The target is a HIT domain-containing protein from Streptosporangiales.

Target sequence: MIADCFLCRSAAGADDIPWTDRPLWLDPRCGVVLPGMGGLSPGYLLLAPIRHVHSLRTAVASDRSERDFREFVAEVLDFLVRRHGDLTYWEHGGASTENLLPRSACIDHAHLHIVPGFHDLPRPPACQSFPDLASALSDNPEDGAPYLLLGHHKGPCHVGADIGRSQYYRREWAKILGKPDHWDYLVTEDGTNTMRTIDSFFPHRA

Starting nanobody, numbered sequentially along the chain: EVQLVESGGGLVQAGGSLRLSCVASGILSSANPLAWYRQPPGNERDWVATIVDKYTYYADSVKGRFTVSRDNAKNTLYLQMNSLEPEDTATYYCWDLIKEIWGQGTLVTVSS

Modelled complex:
């Protein structure tokens, strides 16, 4: 566990974490789901392994937990699909702190970004396509190598080389939302979307 | 197969307190968020509270009055209800959020 990593602290169930970083789903041997600071839209979630590794491919390749991390990911996505019908997800795998903005959310602890619905984000350049996320995460022989990953519900998962632009898919998502400057955590801090994300995760009527 | 069994419901005067229990009879994942819902007479089930590990979330209508907790060693979810109001009258259900498994419910009646 890395004491200053907000994902490590959330995954460990630390007492003094911000309300935005409190887990919505926590398997202490496998992974965590949380909204995180600076959610751009309702339903914006982060899914992270418990271990501080630099990519989800590394998390799968080095997985020694009692529960297969891929099974946790699949269970989370299945749950969210039942609620939303479609999902769009992405990862900036192998991200380095050298290219990251001052710390609020995006660190070198691997995590998947998940948003409700199908959204036509640009594929990673020169990408390889996989039938699903589990296949994409399992077929990585180069631990720690940077990559961009993008996929959809029941659609293929695309993995390509990192293009060296920080927060690439978060920037693309902000453009789709009509708020192109809001990707920057320092420019905007708004708890409204995070509150809506929490409210939708815990349904008010059932 | 997992079954959830609520208990602790009953008749209580307004301003009173009551503690509900929900015992799982099978193996529950300690990772799954567990929740309390309530169904007022003639209405849909409304969310009351959820616990994820040690973190708790509450509907606005019960914040400050209700406390959810769990005891993993006893495989039990609790709801402590204080400062009860007639509007709290309902059948209370526990729920495994991920597996979508409901208990049978326990009736709470709050008299004025």
């Amino acid at each position: 566990m890395i004491a200053d990593c907000f994902l490590c602290r959330s995954a460990a169930g630390a007492d003094d974490i911000p309300w935005t970083d409190r887990p919505l789903w926590l398997d202490p041997r496998c992974g965590v789901v949380l909204p995180g600071m600076g959610g751009l839209s309702p339903g914006y979630l982060l899914l992270a392994p418990i271990r501080h590794v630099h990519s989800l491919r590394t998390a799968v390749a080095s997985d020694r937990s009692e529960r297969d991390f891929r099974e946790f990911v699949a269970e989370v996505l299945d749950f969210l699909v039942r609620r939303h019908g479609d999902l769009t997800y992405w990862e900036h795998g192998g991200a380095s702190t050298e290219n990251l903005l001052p710390r609020s959310a995006c660190i070198d602890h691997a995590h998947l970004h998940i948003v409700p619905g199908f959204h036509d984000l640009p594929r990673p350049p020169a990408c390889q396509s996989f039938p699903d996320l589990a296949s994409a995460l399992s077929d990585n022989p180069e631990d720690g190598a940077p990559y961009l990953l993008l996929g959809h519900h029941k659609g293929p998962c695309h993995v390509g080389a990192d293009i060296g632009r920080s927060q690439y898919y978060r920037r693309e998502w902000a453009k789709i939302l009509g708020k192109p400057d809001h990707w920057d955590y320092l420019v905007t801090e708004d708890g409204t979307n995070t509150m809506r994300t929490i409210d939708s995760f815990f349904p008010h009527r059932a | 197969e997992v079954q959830l069994v609520e208990s602790g419901g009953g008749l209580v005067q307004a301003g009173g307190s009551l503690r509900l229990s929900c015992v799982a009879s099978g193996i529950l994942s300690s990772a799954n968020p567990l929740a309390w819902y309530r169904q007022p007479p003639g209405n849909e089930r409304d969310w009351v509270a959820t616990i994820v590990d040690k973190y708790t979330y509450y509907a606005d209508s019960v914040k400050g009055r209700f406390t959810v907790s769990r005891d993993n060693a006893k495989n039990t979810l609790y709801l402590q209800m204080n400062s009860l109001e007639p509007e709290d009258t309902a059948t209370y259900y526990c729920w495994d959020l991920i597996k979508e498994i409901w208990g049978q419910g326990t009736l709470v009646t709050v008299s004025s």

All structures and binding outcomes here are computed predictions, not experimental measurements.

## Design 1: P33M

Binder P33, in CDR1, rests against target W25. What would you expect P33M to do to the strength of binding, if anything?

Prediction: Probably strengthen it. This design becomes the incumbent, the best so far.

M33 still touches W25, while binder A31 joins it there and binder S30 hydrogen-bonds to target D27. In CDR3, L97 gains target P203 but loses F79 and F201, and I98 also leaves F79. Removing the rigid proline may let CDR1 settle closer to the target.

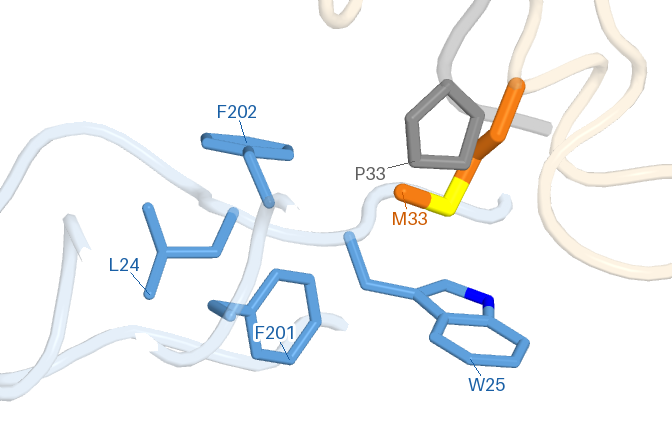
P33M near target W25, F201 and F202, with the old side chain gray, the new one orange and target residues blue. In every panel, a dashed line is a polar contact in that particular model; some don't hold up in repeat predictions, and the text doesn't count them.

## Design 2: V52T and Y57W

In CDR2, V52 contacts target P23, L24, W25 and F202. Binder Y57 hydrogen-bonds to the P23 backbone and touches L24, I198 and F202. How should V52T with Y57W bind relative to the incumbent?

Prediction: Likely much more weakly.

No reliable binding arrangement emerges. Threonine brings a hydroxyl into a hydrophobic patch and tryptophan removes the tyrosine hydroxyl, so either replacement could contribute.

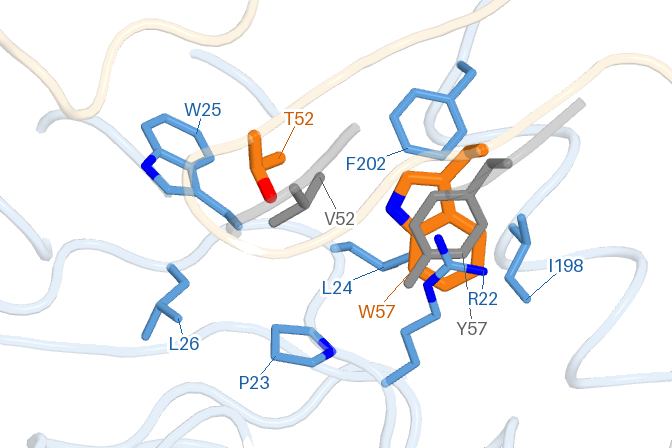
V52T and Y57W among target P23, L24, W25 and F202.

## Design 3: Y57W

The incumbent's Y57 bonds to the backbone of target P23 and lies against L24, I198 and F202. Does Y57W alone improve or worsen binding?

Prediction: It worsens it greatly.

W57 keeps those hydrophobic neighbors and adds contact with target R22 and P23, but the hydrogen bond disappears. In this setting, the larger ring apparently fails to make up for that bond.

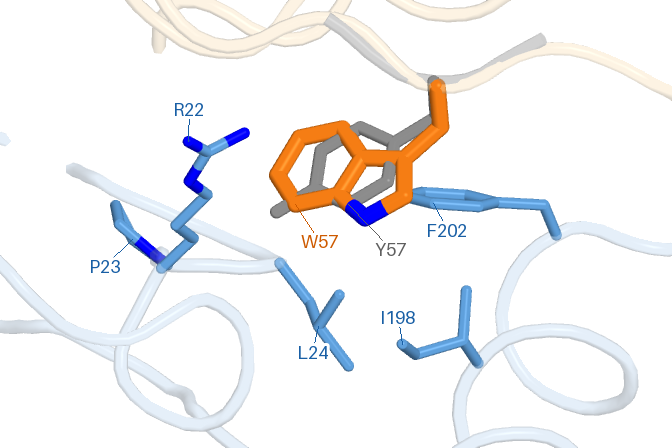
Y57W beside target R22, P23, L24, I198 and F202.

## Design 4: M33P, D53S and Y57W

Binder M33 touches target W25, binder D53 in CDR2 touches L26, and binder Y57 bonds to P23 beside L24, I198 and F202. Should M33P with D53S and Y57W be considered a gain-of-binding variant?

Prediction: Yes, it gains binding, and all three replacements pass into the new incumbent.

P33 now meets target F202, S53 only grazes L26, and W57 lies against R22, L24 and F202. Binder L97 recovers F79 and F201, and I98 recovers F79, although the bond from binder S30 to D27 goes.

The effect of W57 evidently depends on its surroundings. Restoring proline may reseat the loops, or removing aspartate may relieve a charge beside hydrophobic L26, but this design cannot separate the two.

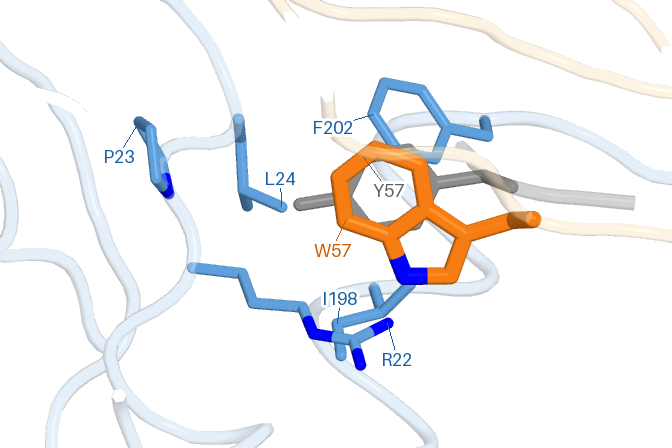
Y57W with target R22, L24 and F202 nearby.

## Design 5: W57F

Binder W57 spans target R22, L24 and F202. Does W57F reduce binding?

Prediction: Yes, it reduces it, so W57 stays.

F57 keeps those partners and adds I198, while binder I98 loses its backbone hydrogen bond to target R82. The broader tryptophan ring may seat the binder better here, though the contacts give no clear explanation.

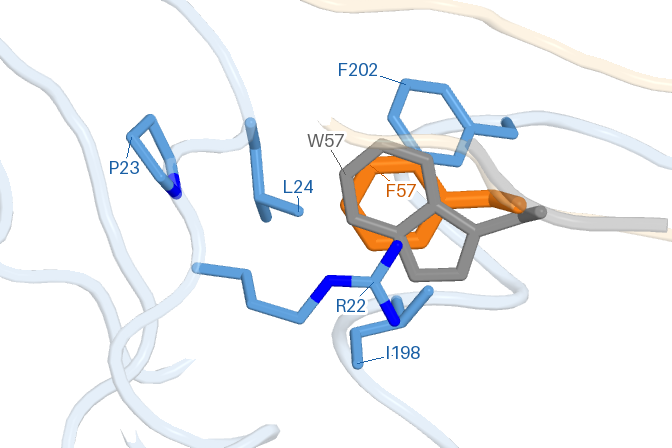
W57F among target R22, L24, I198 and F202.

## Design 6: K54H, L97I and I98Y

In CDR2, K54 forms a salt bridge with target D15 and bonds to the G13 backbone. Binder L97 touches target F79, F201 and F202. Binder I98 touches W25, E75 and F79, and its backbone bonds to R82. Is the variant with K54H, L97I and I98Y worth pursuing?

Prediction: No, it binds far worse.

H54 keeps the G13 bond but has only a hydrogen bond to D15. I97 loses F201, and Y98 retains just W25. Tyrosine may be too bulky for this site, but the weaker charge pairing and the changed branching at 97 are also suspects.

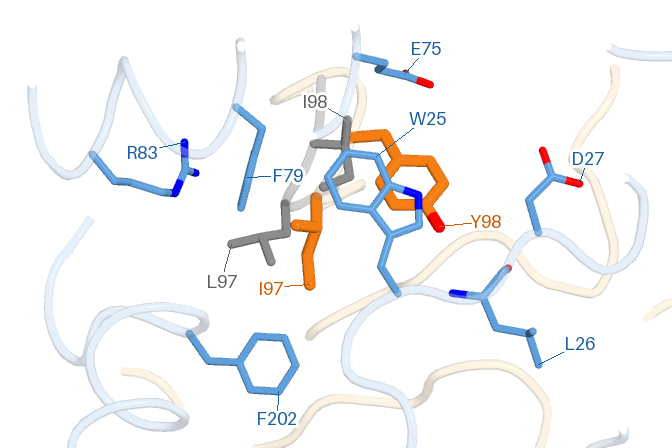
L97I and I98Y near target W25, E75, F79 and F202.

## Design 7: A31Y and Y55R

Binder A31 touches target D27. In CDR2, Y55 bonds to the backbones of target G13 and A14 and nestles among G13, I17, R22 and P23. What would you expect from A31Y with Y55R?

Prediction: Probably much weaker binding.

The model cannot place this variant with confidence. Tyrosine may crowd the space alanine occupied, while arginine gives up an aromatic ring and brings positive charge near target R22.

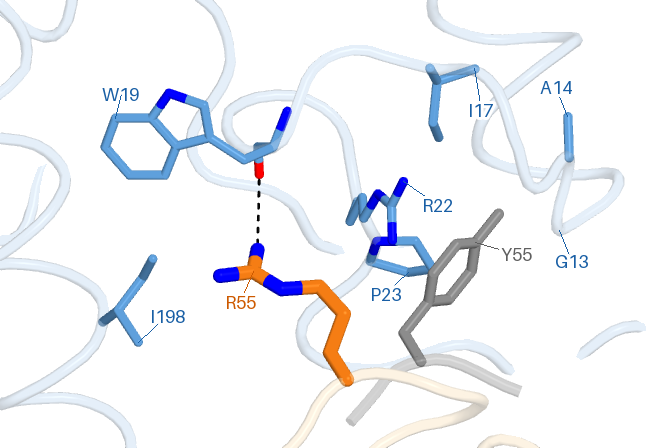
Y55R beside target G13, I17, R22 and P23.

## Design 8: Y55K and T56I

Binder Y55 sits among target G13, A14, I17, R22 and P23, while its neighbor T56 just brushes R22. How does Y55K with T56I compare with the incumbent?

Prediction: Binding is likely to be severely impaired.

Again, no dependable complex is found. Both designs with a positive residue at 55 fare badly, which suggests a poor match near target R22, although each carries another replacement.

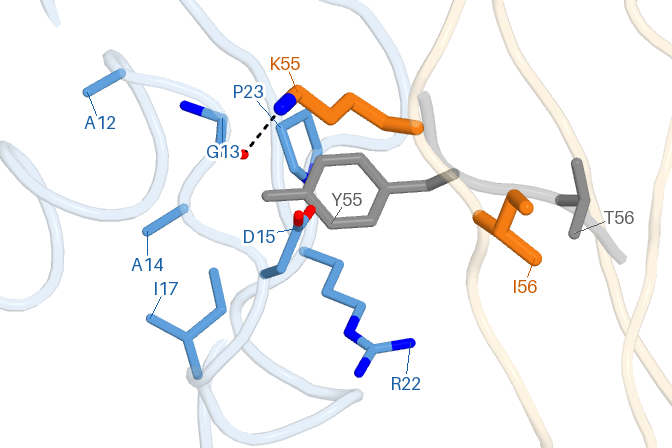
Y55K and T56I near target G13, I17, R22 and P23.

## Design 9: S30D, A31L and E100Q

In CDR1, S30 skims target L26 and A31 contacts D27. In CDR3, E100 forms a salt bridge with target R82. Do S30D, A31L and E100Q together improve or worsen binding?

Prediction: They worsen it greatly.

The binder's position is too uncertain to read contacts. Aspartate could repel target D27, leucine could crowd it, and neutral glutamine cannot keep the salt bridge.

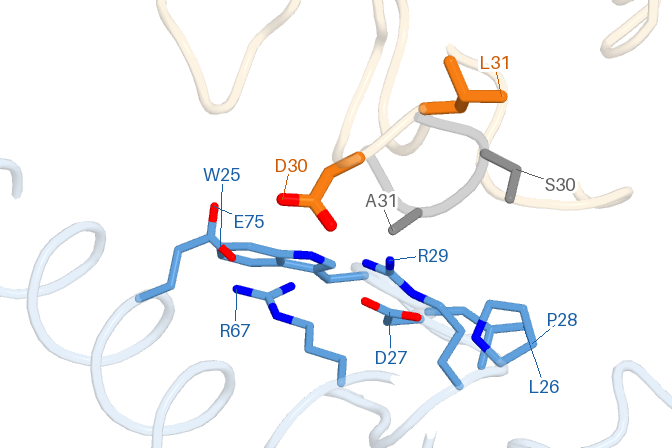
S30D and A31L, laid onto the earlier design's pose, near target L26, D27 and P28.

## Design 10: S30P and V52L

Binder S30 has only a glancing contact with target L26, whereas V52 fits against L24, W25 and F202. Is S30P with V52L a gain-of-binding variant?

Prediction: No, it loses a great deal of binding.

P30 remains marginal to the interface. L52 gains target P23 but loses F202, and binder L97 leaves F201. The longer leucine may fit this patch poorly, or proline may distort CDR1.

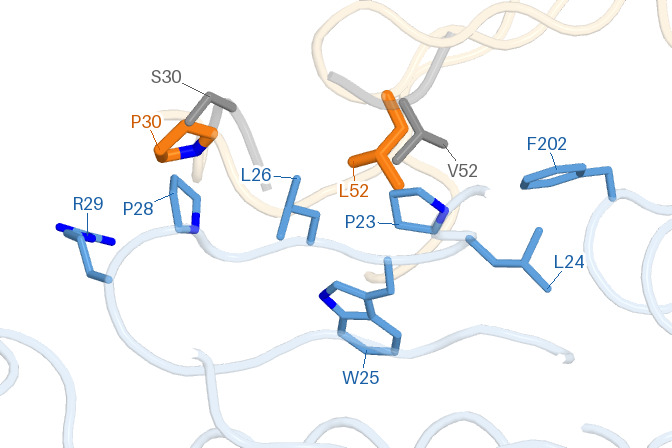
S30P and V52L alongside target L24, W25, L26 and F202.

## Design 11: T56R

Binder T56 makes only light contact with target R22. Does T56R reduce binding?

Prediction: Yes, it reduces it.

R56 finds no lasting partner on the target. The contacts do not explain the decline, though threonine may support the shape of CDR2 between Y55 and W57.

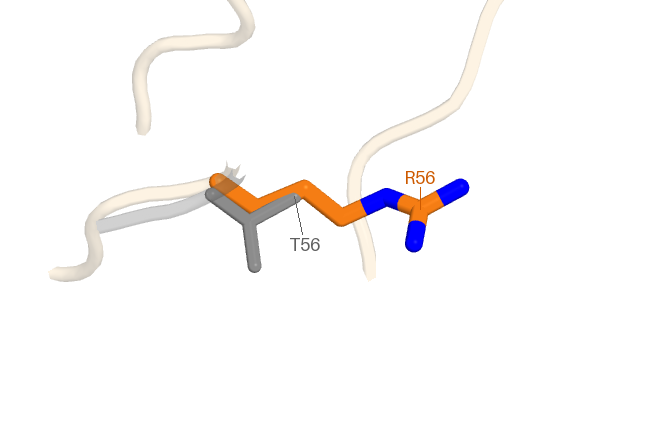
T56R, with no target residue close enough to be drawn.

## Design 12: P33T, Y55P and L97R

Binder P33 touches target F202, and binder Y55 bonds to G13 and A14 while contacting I17, R22 and P23. Binder L97 lies against F79, F201 and F202. Is the combination of P33T, Y55P and L97R worth pursuing?

Prediction: No, it binds much worse.

T33 gains a hydrogen bond to the target L24 backbone, and R97 bonds to the backbones of S200 and F201. However, R97 loses F202 and approaches the like charge of target R83. P55 touches only G13 and P23, and binder K54 loses its G13 bond and D15 salt bridge. The new bonds probably cannot offset the repulsion and the loosened CDR2.

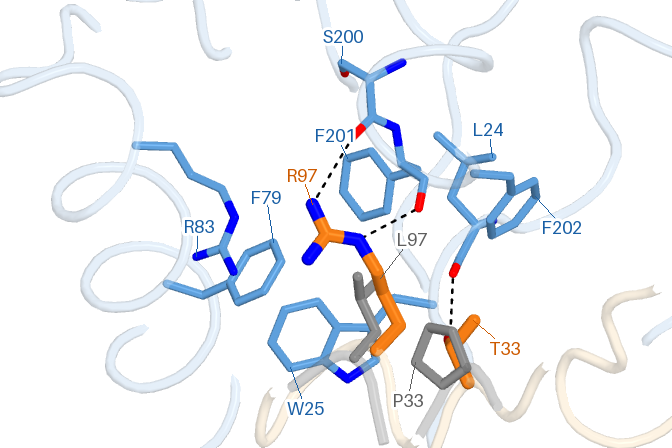
P33T and L97R near target L24, F79, R83, F201 and F202.

## Design 13: S53Q and Y55F

Binder S53 scarcely reaches target L26. Binder Y55 bonds to the G13 and A14 backbones, with its ring among G13, I17, R22 and P23. What would you expect S53Q with Y55F to do to binding?

Prediction: Probably strengthen it. Both replacements enter the new incumbent.

Q53 hydrogen-bonds to the target L26 backbone and rests against L26 and P28. F55 gives up the hydrogen bonds but keeps the ring contacts. Glutamine's reach may supply the gain, and the ring at 55 seems to matter more than the hydroxyl, but neither replacement is tested alone.

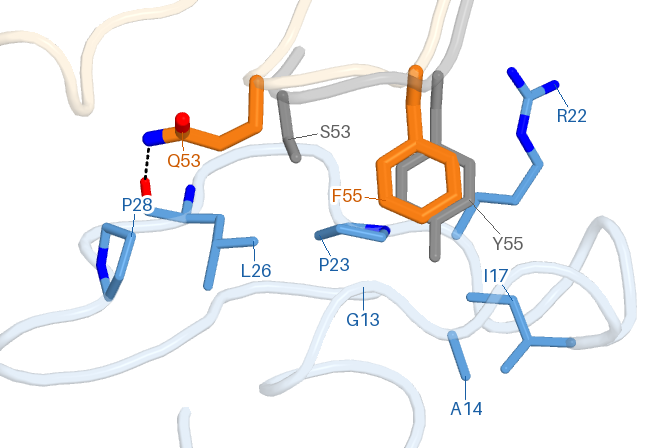
S53Q and Y55F with target G13, I17, R22, P23, L26 and P28.

## Design 14: E100V

Binder E100 pairs with the positive charge of target R82. How should E100V bind relative to the incumbent?

Prediction: Likely more weakly.

V100 makes no consistent target contact. As this is the only replacement, the lost salt bridge is the likely cause.

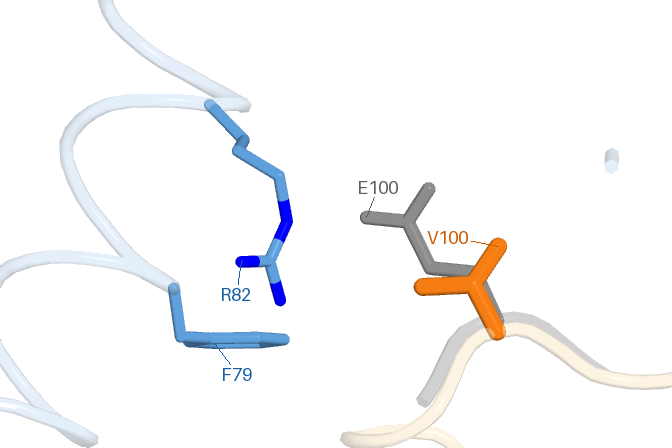
E100V near target F79 and R82.

## Design 15: P33M, Q53S and I98L

Binder P33 now touches target W25 and F202, and binder Q53 engages L26 and P28. Binder I98 contacts W25, E75 and F79 and bonds through its backbone to R82. Do P33M, Q53S and I98L improve or worsen binding?

Prediction: They worsen it greatly.

S53 loses the L26 bond and P28, while L98 loses E75 and the R82 bond. M33 reaches target F79 and F201 as binder L97 leaves them, suggesting that the two compete for space. M33 and W57 also fare poorly together in design 3, though here the other replacements may share the blame.

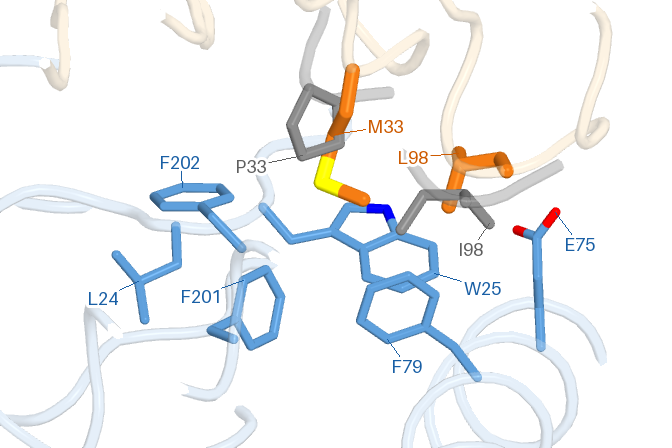
P33M and I98L among target W25, E75, F79, F201 and F202.

## What this target wants

Design 13 is the best overall. It differs from the start by D53Q, Y55F and Y57W, has a confidently modelled interface, and is predicted to bind far better.

Final sequence: EVQLVESGGGLVQAGGSLRLSCVASGILSSANPLAWYRQPPGNERDWVATIVQKFTWYADSVKGRFTVSRDNAKNTLYLQMNSLEPEDTATYYCWDLIKEIWGQGTLVTVSS

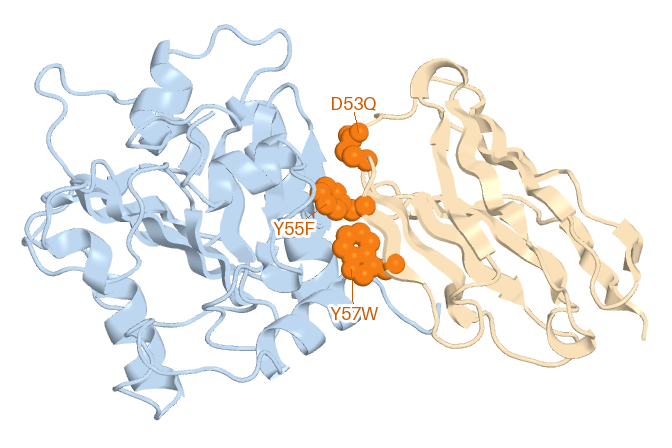
The final complex, with the target pale blue, the binder pale orange and side chains that differ from the start as orange spheres.

The predictions favor compact hydrophobic residues against the target's aromatic surface of W25, F79, F201 and F202. Binder P33, V52, L97 and I98 fill this role, although the evidence for the last three comes from combined replacements. Methionine at 33 is favored only in the starting context, with Y57.

In CDR2, the predictions favor an aromatic ring at 55 by target I17, R22 and P23, together with a glutamine at 53 that reaches the L26 backbone. Tryptophan suits 57 when accompanied by P33 and the loss of D53.

The favored designs also keep complementary charges: binder E100 with target R82, and binder K54 with target D15. Framework E44 and D46 pair with target R205, while framework Y37 and W47 bond to the backbone of the target's tail, but these four positions are untested.

The predictions argue most directly against removing the charge at 100, placing arginine at 56, or shrinking W57 to phenylalanine. More tentatively, they discourage positive charge at 55 or 97, bulk at 31 or 98, and departures from valine at 52.